# Side-chain substitutions in a minibinder for a CBS domain-containing protein

The target was a bacterial CBS domain-containing protein.

Target sequence: MKVVELMNKNVVTCHPSEKLNIILNKLELFKIAGMPVVDKGKLVGIISQSDILKGLKSGAIGDISVADVMTADVITVSPTESAVLVAKIMIEKHVNRIPIMDNEKLVGIVTRGDIIKAVAECG

Starting minibinder: SAVERYFNAEFLRLFIRHERERARMRARFAGASLEEQDAAEKRLLREQYADSQPLFRREREALRRERQ

The predicted pose of the binder on its target:
Amino acid sequence: MKVVELMNKNVVTCHPSEKLNIILNKLELFKIAGMPVVDKGKLVGIISQSDILKGLKSGAIGDISVADVMTADVITVSPTESAVLVAKIMIEKHVNRIPIMDNEKLVGIVTRGDIIKAVAECG
Amino acid sequence: SAVERYFNAEFLRLFIRHERERARMRARFAGASLEEQDAAEKRLLREQYADSQPLFRREREALRRERQ
Repeated sequence: MKVVELMNKNVVTCHPSEKLNIILNKLELFKIAGMPVVDKGKLVGIISQSDILKGLKSGAIGDISVADVMTADVITVSPTESAVLVAKIMIEKHVNRIPIMDNEKLVGIVTRGDIIKAVAECG
Repeated sequence: SAVERYFNAEFLRLFIRHERERARMRARFAGASLEEQDAAEKRLLREQYADSQPLFRREREALRRERQ
């Protein structure tokens, strides 16, 4: 089973200059725990609820930007990659979500939950 | 290869078990603060990483033998 068959193509993203209070609202609105960070069409990072909580301890949420707390070294895979390899990466690298890149374009995102649904349906 | 297929199946079983553990942890902490939920999540991920290391070691050894 390939990632393109189970990924979410409607990717909610943010910009590195956005403030953390805006990102908290976005996470709640879309019921997600993290999202890719995109600048001028390029994937430049990923931000999670955990990153935001860490930023909250350092100062006022309205003054801290996504760039200040995001993970810049983003683990990604191609849409042709197998779901099993993605699961192994998630375990080994301690990540819950992986952006899907096709020829340097962000085309989707996959979470651990997405893999579980796909595996349960296939048996 | 047969080695790859065997370990892929083992990793999927591990992944499913770990995700069941996360679901139970999230249910247990559903009424807790965001900070408590985050701490519980981080603790479980650390434990699950350690739990996975024997399987990753076995895979590396098996693949090394296959290449020789």

None of these binders was made or assayed, so every structure and binding effect is a prediction.

## Step 1: Glu59Phe

We began with Glu59Phe, in the binder's second helix, and predicted affinity decreased sharply. The glutamate had formed a salt bridge with the target's Lys88, whereas the variant could not be placed reliably on the target. Losing that charge pair was a likely cause. The starting design remained the template, the best design so far and the basis for the next substitution.

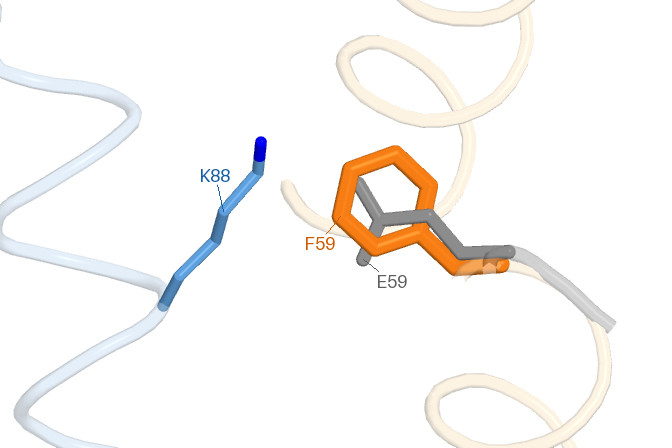
Glu59Phe is shown beside target Lys88, with the old side chain gray, the new one orange and the target residue blue. Throughout, dashed lines are the polar contacts of just the one model drawn; only those that persist from model to model count as bonds in the text.

## Step 2: Leu34Tyr

Next came Leu34Tyr, also in helix 2, and the predicted effect was positive. Leucine had only grazed target Gln49 and Leu53, while tyrosine packed against Leu53, perhaps because its ring reached farther. Binder Leu14 also gained contact with target Ile91, although binder Asp38 let go of target Ser50 and Leu53. This became the template.

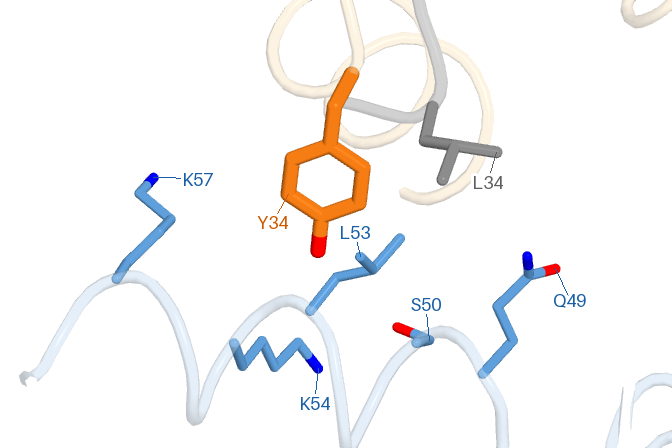
Leu34Tyr appears with target Gln49, Ser50, Leu53, Lys54 and Lys57.

## Step 3: Phe11Ser and Arg22Glu

With Phe11Ser and Arg22Glu together in helix 1, predicted binding was much weaker. Serine still touched target Lys88, but offered far less nonpolar surface than the ring. Glu22 turned a like-charge encounter with target Arg112 into a salt bridge, while giving up a hydrogen bond to target Asn96. Either substitution could have been responsible.

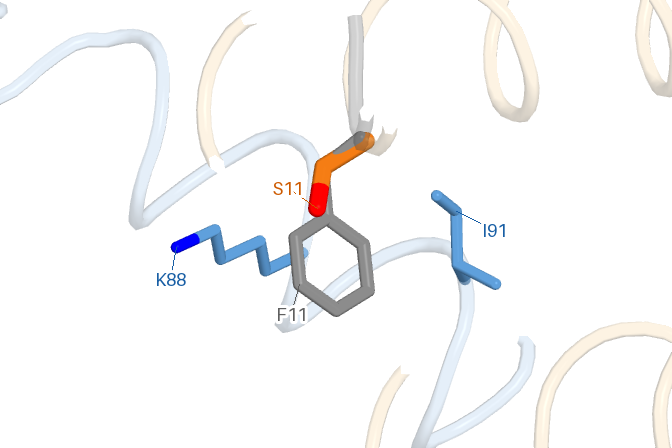
Phe11Ser is drawn with target Lys88 and Ile91.

## Step 4: Leu14Phe and Tyr34Asn

Pairing Leu14Phe with Tyr34Asn had a strongly negative predicted effect. The old side chains had rested on target Ile91 and Leu53, respectively, and neither replacement found a lasting partner. The binder also shifted, and its Arg22 lost the hydrogen bond to target Asn96. The two contributions could not be separated.

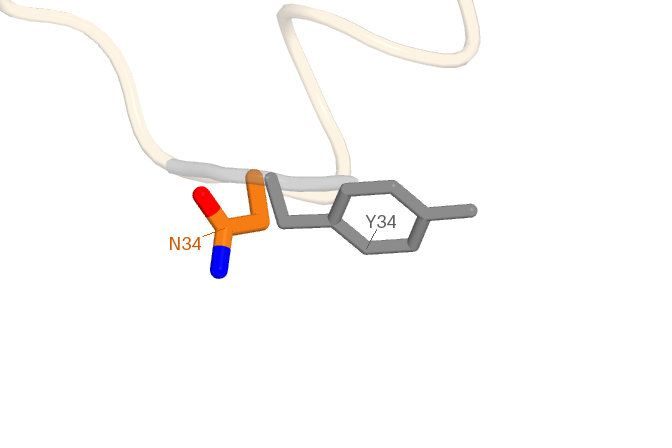
Tyr34Asn is shown with the old binder laid onto the new pose and no target residue near enough to draw.

## Step 5: Glu19Ala

Glu19Ala, in helix 1, was expected to hurt. Alanine kept the contact with target Ile116 but lost both the packing and the salt bridge with target Arg112, and binder Arg22 again released target Asn96. An acid probably suited this spot because it offset the neighboring arginines' positive charge.

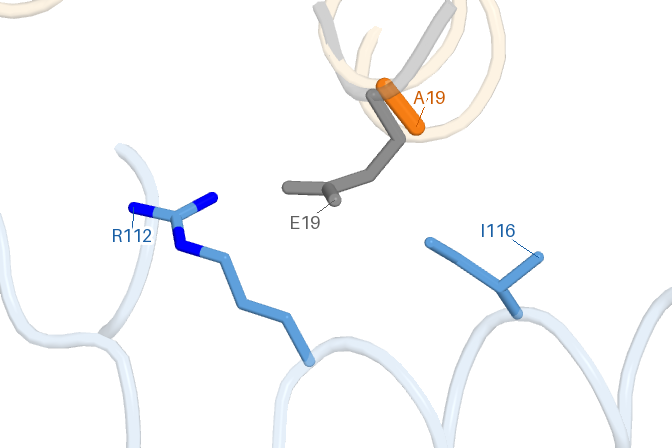
Glu19Ala is seen alongside target Arg112 and Ile116.

## Step 6: Glu35Asn and Phe56Met

When Glu35Asn and Phe56Met were combined in helix 2, predicted affinity decreased. Position 35 was marginal either way, brushing target Lys57 before and Leu53 after. Met56 kept target Lys88 but exchanged Glu92 for Ile91, while binder Leu14 lost target Ile91 and binder Phe15 lost target Met90. This repacking may have been costly, though neither substitution was tried alone.

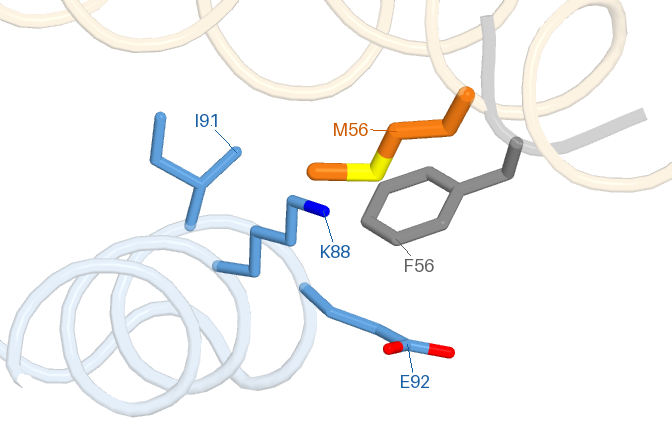
Phe56Met is shown with target Lys88, Ile91 and Glu92.

## Step 7: Phe15Ile and Tyr34Met

Phe15Ile arrived with Tyr34Met, and predicted binding was far weaker. No dependable bound arrangement emerged. In the template, Phe15 of helix 1 had nestled among target Ala87, Met90, Ile91, Arg112, Ile115 and Ile116. A smaller, branched side chain plausibly fitted that largely hydrophobic pocket poorly, but the binder had also lost the tyrosine that met target Leu53.

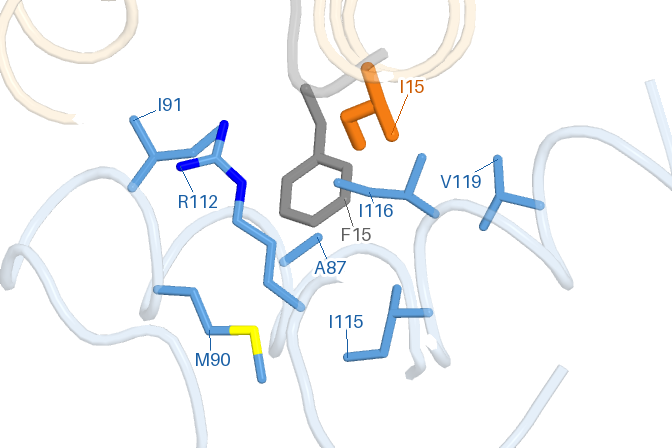
Phe15Ile appears among target Ala87, Met90, Ile91, Arg112, Ile115, Ile116 and Val119.

## Step 8: Leu14Met

For Leu14Met, in helix 1, the predicted effect was strongly negative. Leucine had packed against target Ile91, which methionine only skimmed. Leucine's compact shape may have fitted better than a flexible chain, although so modest a contact change did not fully explain so large an effect.

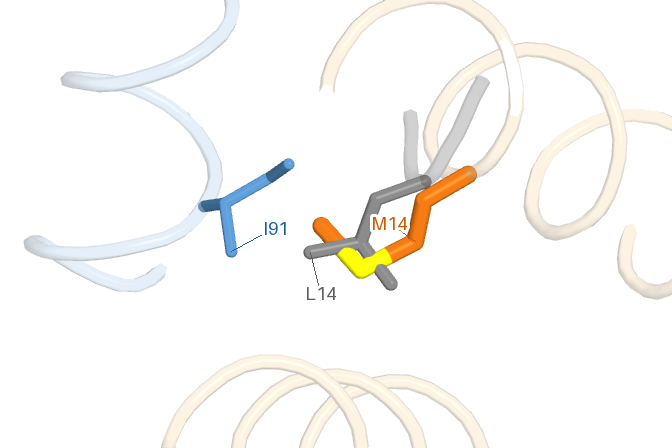
Leu14Met is drawn beside target Ile91.

## Step 9: Tyr34Pro

Tyr34Pro decreased predicted affinity. Tyrosine's contact with target Leu53 disappeared, proline made no persistent contact of its own, and the binder sat differently. Proline's short reach and constrained backbone could both have contributed.

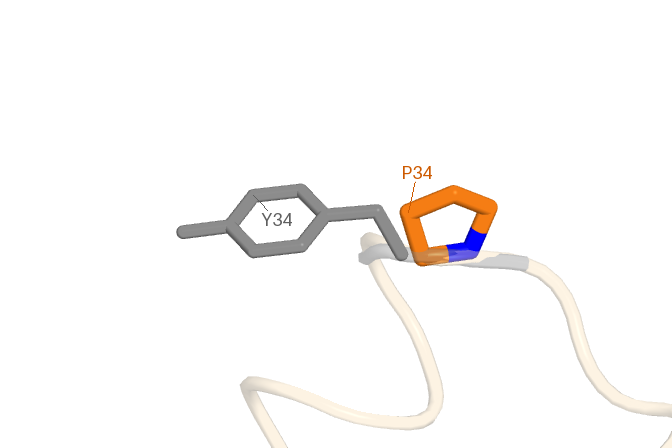
Tyr34Pro is shown with the old binder superimposed on the new pose and no target residue within drawing range.

## Step 10: Phe15Asp and Tyr49His

Together, Phe15Asp and Tyr49His were expected to hurt severely. The binder no longer had a convincing placement. Aspartate put a charge where the ring had occupied the target's hydrophobic pocket, which is usually expensive. However, binder Tyr49 had leaned on target His94, so its replacement might have mattered too.

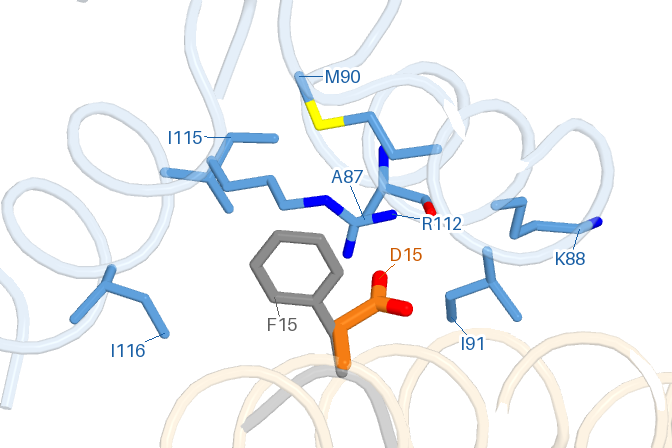
Phe15Asp, with the variant laid onto the earlier pose, appears among target Ala87, Lys88, Met90, Ile91, Arg112, Ile115 and Ile116.

## Step 11: Lys42Glu

Lys42Glu reversed a charge in helix 2, and predicted binding was weaker. The lysine had sat near the target's similarly charged Lys54, and glutamate formed a salt bridge with it. Elsewhere, binder Arg22 lost its hydrogen bond to target Asn96. That loss may have outweighed the new pair, since the local contacts alone did not explain the result.

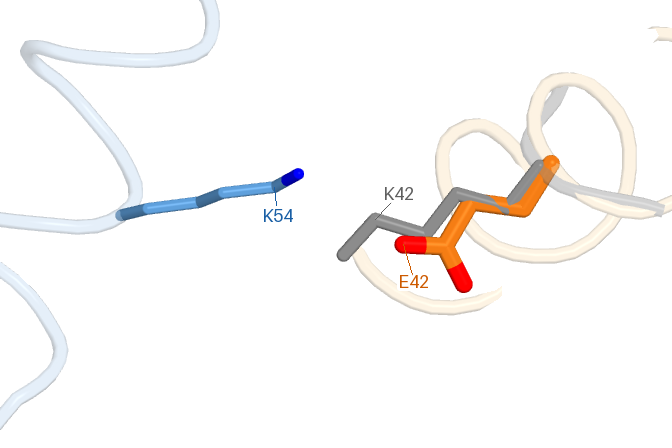
Lys42Glu is shown next to target Lys54.

## Step 12: Phe11Gln

After Phe11Gln, predicted affinity decreased steeply. The ring had lain against target Lys88, and with glutamine the complex could not be modelled with confidence. Much of a lysine side chain is hydrocarbon, which a flat ring probably covered better than a polar amide could.

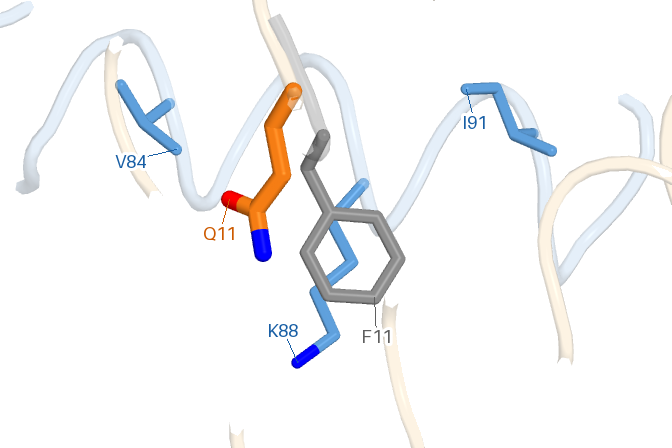
Phe11Gln appears with target Val84, Lys88 and Ile91.

## Step 13: Phe56Asn

Phe56Asn had a large negative predicted effect. Phenylalanine had covered target Lys88 and Glu92, whereas the short, polar asparagine held on to nothing consistently. Binder Leu14 also lost target Ile91. New contacts from binder Phe11 to target Ala87 and binder Asp38 to target Ser50 apparently could not compensate.

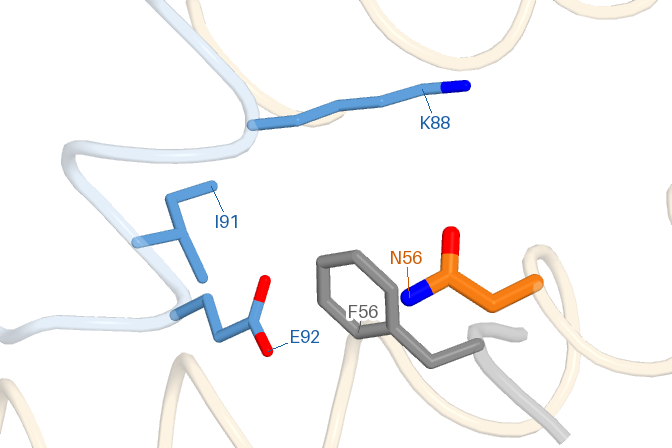
Phe56Asn is drawn with target Lys88, Ile91 and Glu92.

## Step 14: Tyr34Ile

Tyr34Ile was expected to hurt. Isoleucine still met target Leu53, and binder Asp38 recovered its contacts with target Ser50 and Leu53, but binder Leu14 came away from target Ile91. This reversed the exchange seen in step 2, suggesting that tyrosine influenced how the whole binder was seated.

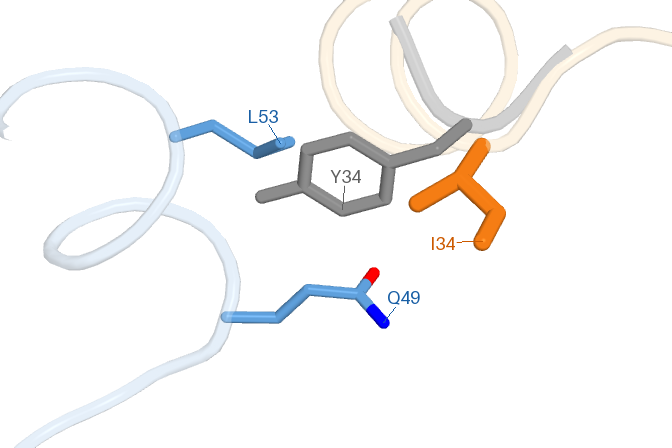
Tyr34Ile is shown near target Gln49 and Leu53, with the old binder laid onto the new pose.

## Step 15: Tyr34Thr

With Tyr34Thr, predicted binding was weaker. Threonine kept no stable contact with the target, and the binder adopted another pose. This small side chain was presumably unable to replace the ring against target Leu53.

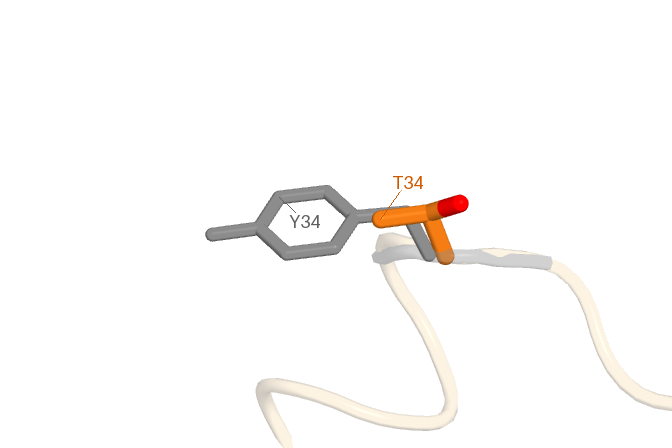
Tyr34Thr is shown with the old binder overlaid on the new pose and no target residue close enough to include.

## Step 16: Tyr34Met

Tyr34Met, this time alone, had a negative predicted effect. Methionine reached target Gln49 as well as Leu53, and binder Asp38 and Lys42 gained contacts with target Ser50. Yet binder Leu14 again lost target Ile91. As with isoleucine, touching Leu53 seemed insufficient to reproduce tyrosine's fit.

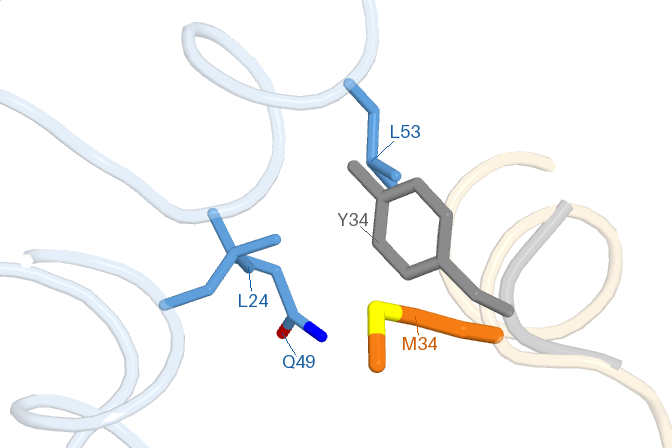
Tyr34Met appears with target Leu24, Gln49 and Leu53, with the old binder laid onto the new pose.

## Step 17: Leu45Ala

Leu45Ala, in helix 2, increased predicted affinity. Leucine had scarcely reached His94, in a target loop, while alanine packed against it and formed a backbone hydrogen bond to it. Less bulk probably allowed a closer approach. Although binder Arg22 lost its bond to target Asn96, Ala45 joined Tyr34 in the template.

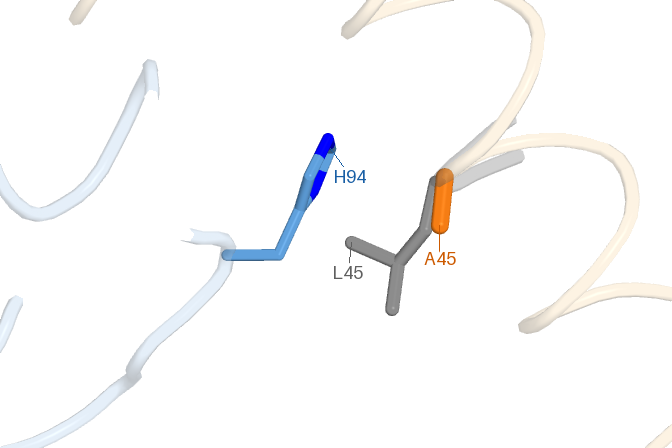
Leu45Ala is shown beside target His94.

## Step 18: Phe11Met

Phe11Met made predicted binding much weaker. Methionine retained target Lys88 and added Val84, but binder Leu14 lost target Ile91. Taken with the serine and glutamine variants, this suggested that the position depended on the ring's shape and that hydrophobicity alone was not enough.

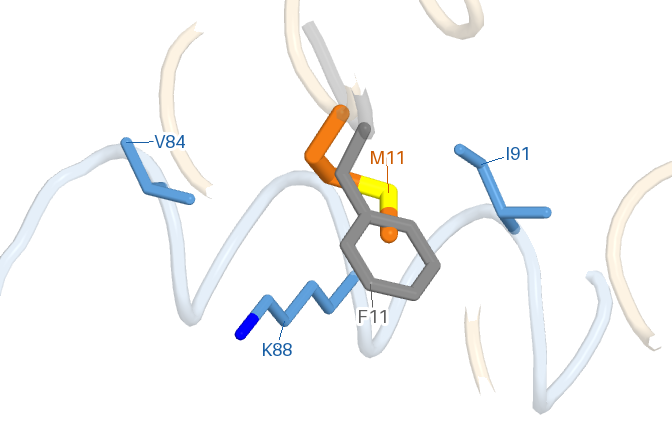
Phe11Met is drawn with target Val84, Lys88 and Ile91.

## Step 19: Asn8Asp and Gln53Arg

Asn8Asp in helix 1 and Gln53Arg in helix 2 were together expected to help. Position 8 rested on target Val84 both before and after. Gln53 had lacked a regular partner, whereas arginine formed a salt bridge with target Glu92, and binder Arg22 regained its bond to target Asn96. The new charge pair was a plausible explanation, but neither substitution was isolated. Both were kept.

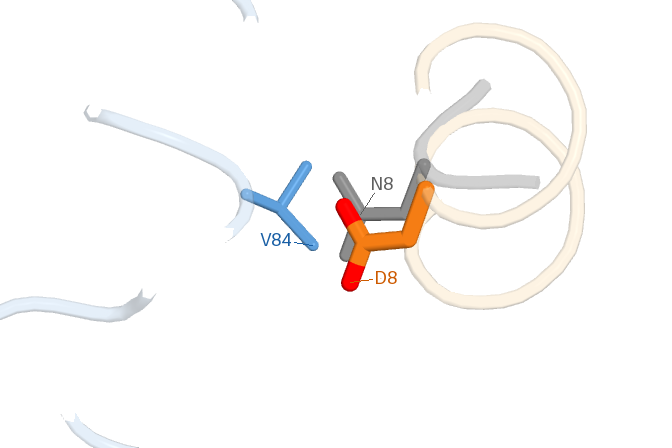
Asn8Asp appears next to target Val84.

## Asn8Asp, Leu34Tyr, Leu45Ala and Gln53Arg combined

The best design overall carried these four substitutions. Its predicted binding was far stronger than that of the starting design, and its interface was modelled with confidence.

Final sequence: SAVERYFDAEFLRLFIRHERERARMRARFAGASYEEQDAAEKRLAREQYADSRPLFRREREALRRERQ

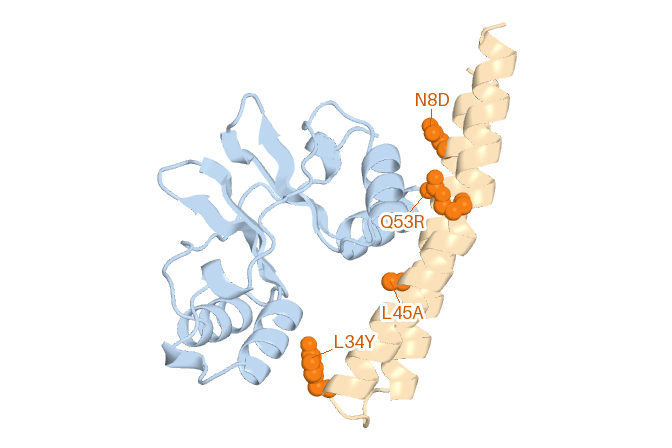
The whole final complex is shown with the target pale blue, the binder pale orange and the side chains changed from the start as orange spheres.

## What this target wanted from a binder

In helix 1, the predictions favored Phe15 in the target's pocket around Met90, Ile91, Ile115 and Ile116, although it was only ever replaced alongside another residue. They also favored Leu14 against target Ile91 and an acid at position 19 facing target Arg112. Around the target's Lys88, they preferred aromatic rings at binder positions 11 and 56 and an acid at 59.

Elsewhere in helix 2, they favored tyrosine at 34, which ended up against target Leu53, Lys54 and Lys57, and a small residue at 45 beside target His94. Arg53, facing target Glu92, was favored in company with Asp8.

The predictions argued against trading the interface rings for polar or aliphatic side chains, replacing Leu14, or removing the acids at 19 and 59. Nor did they reward every new salt bridge: both variants that gained one while losing the hydrogen bond to target Asn96 had weaker predicted binding.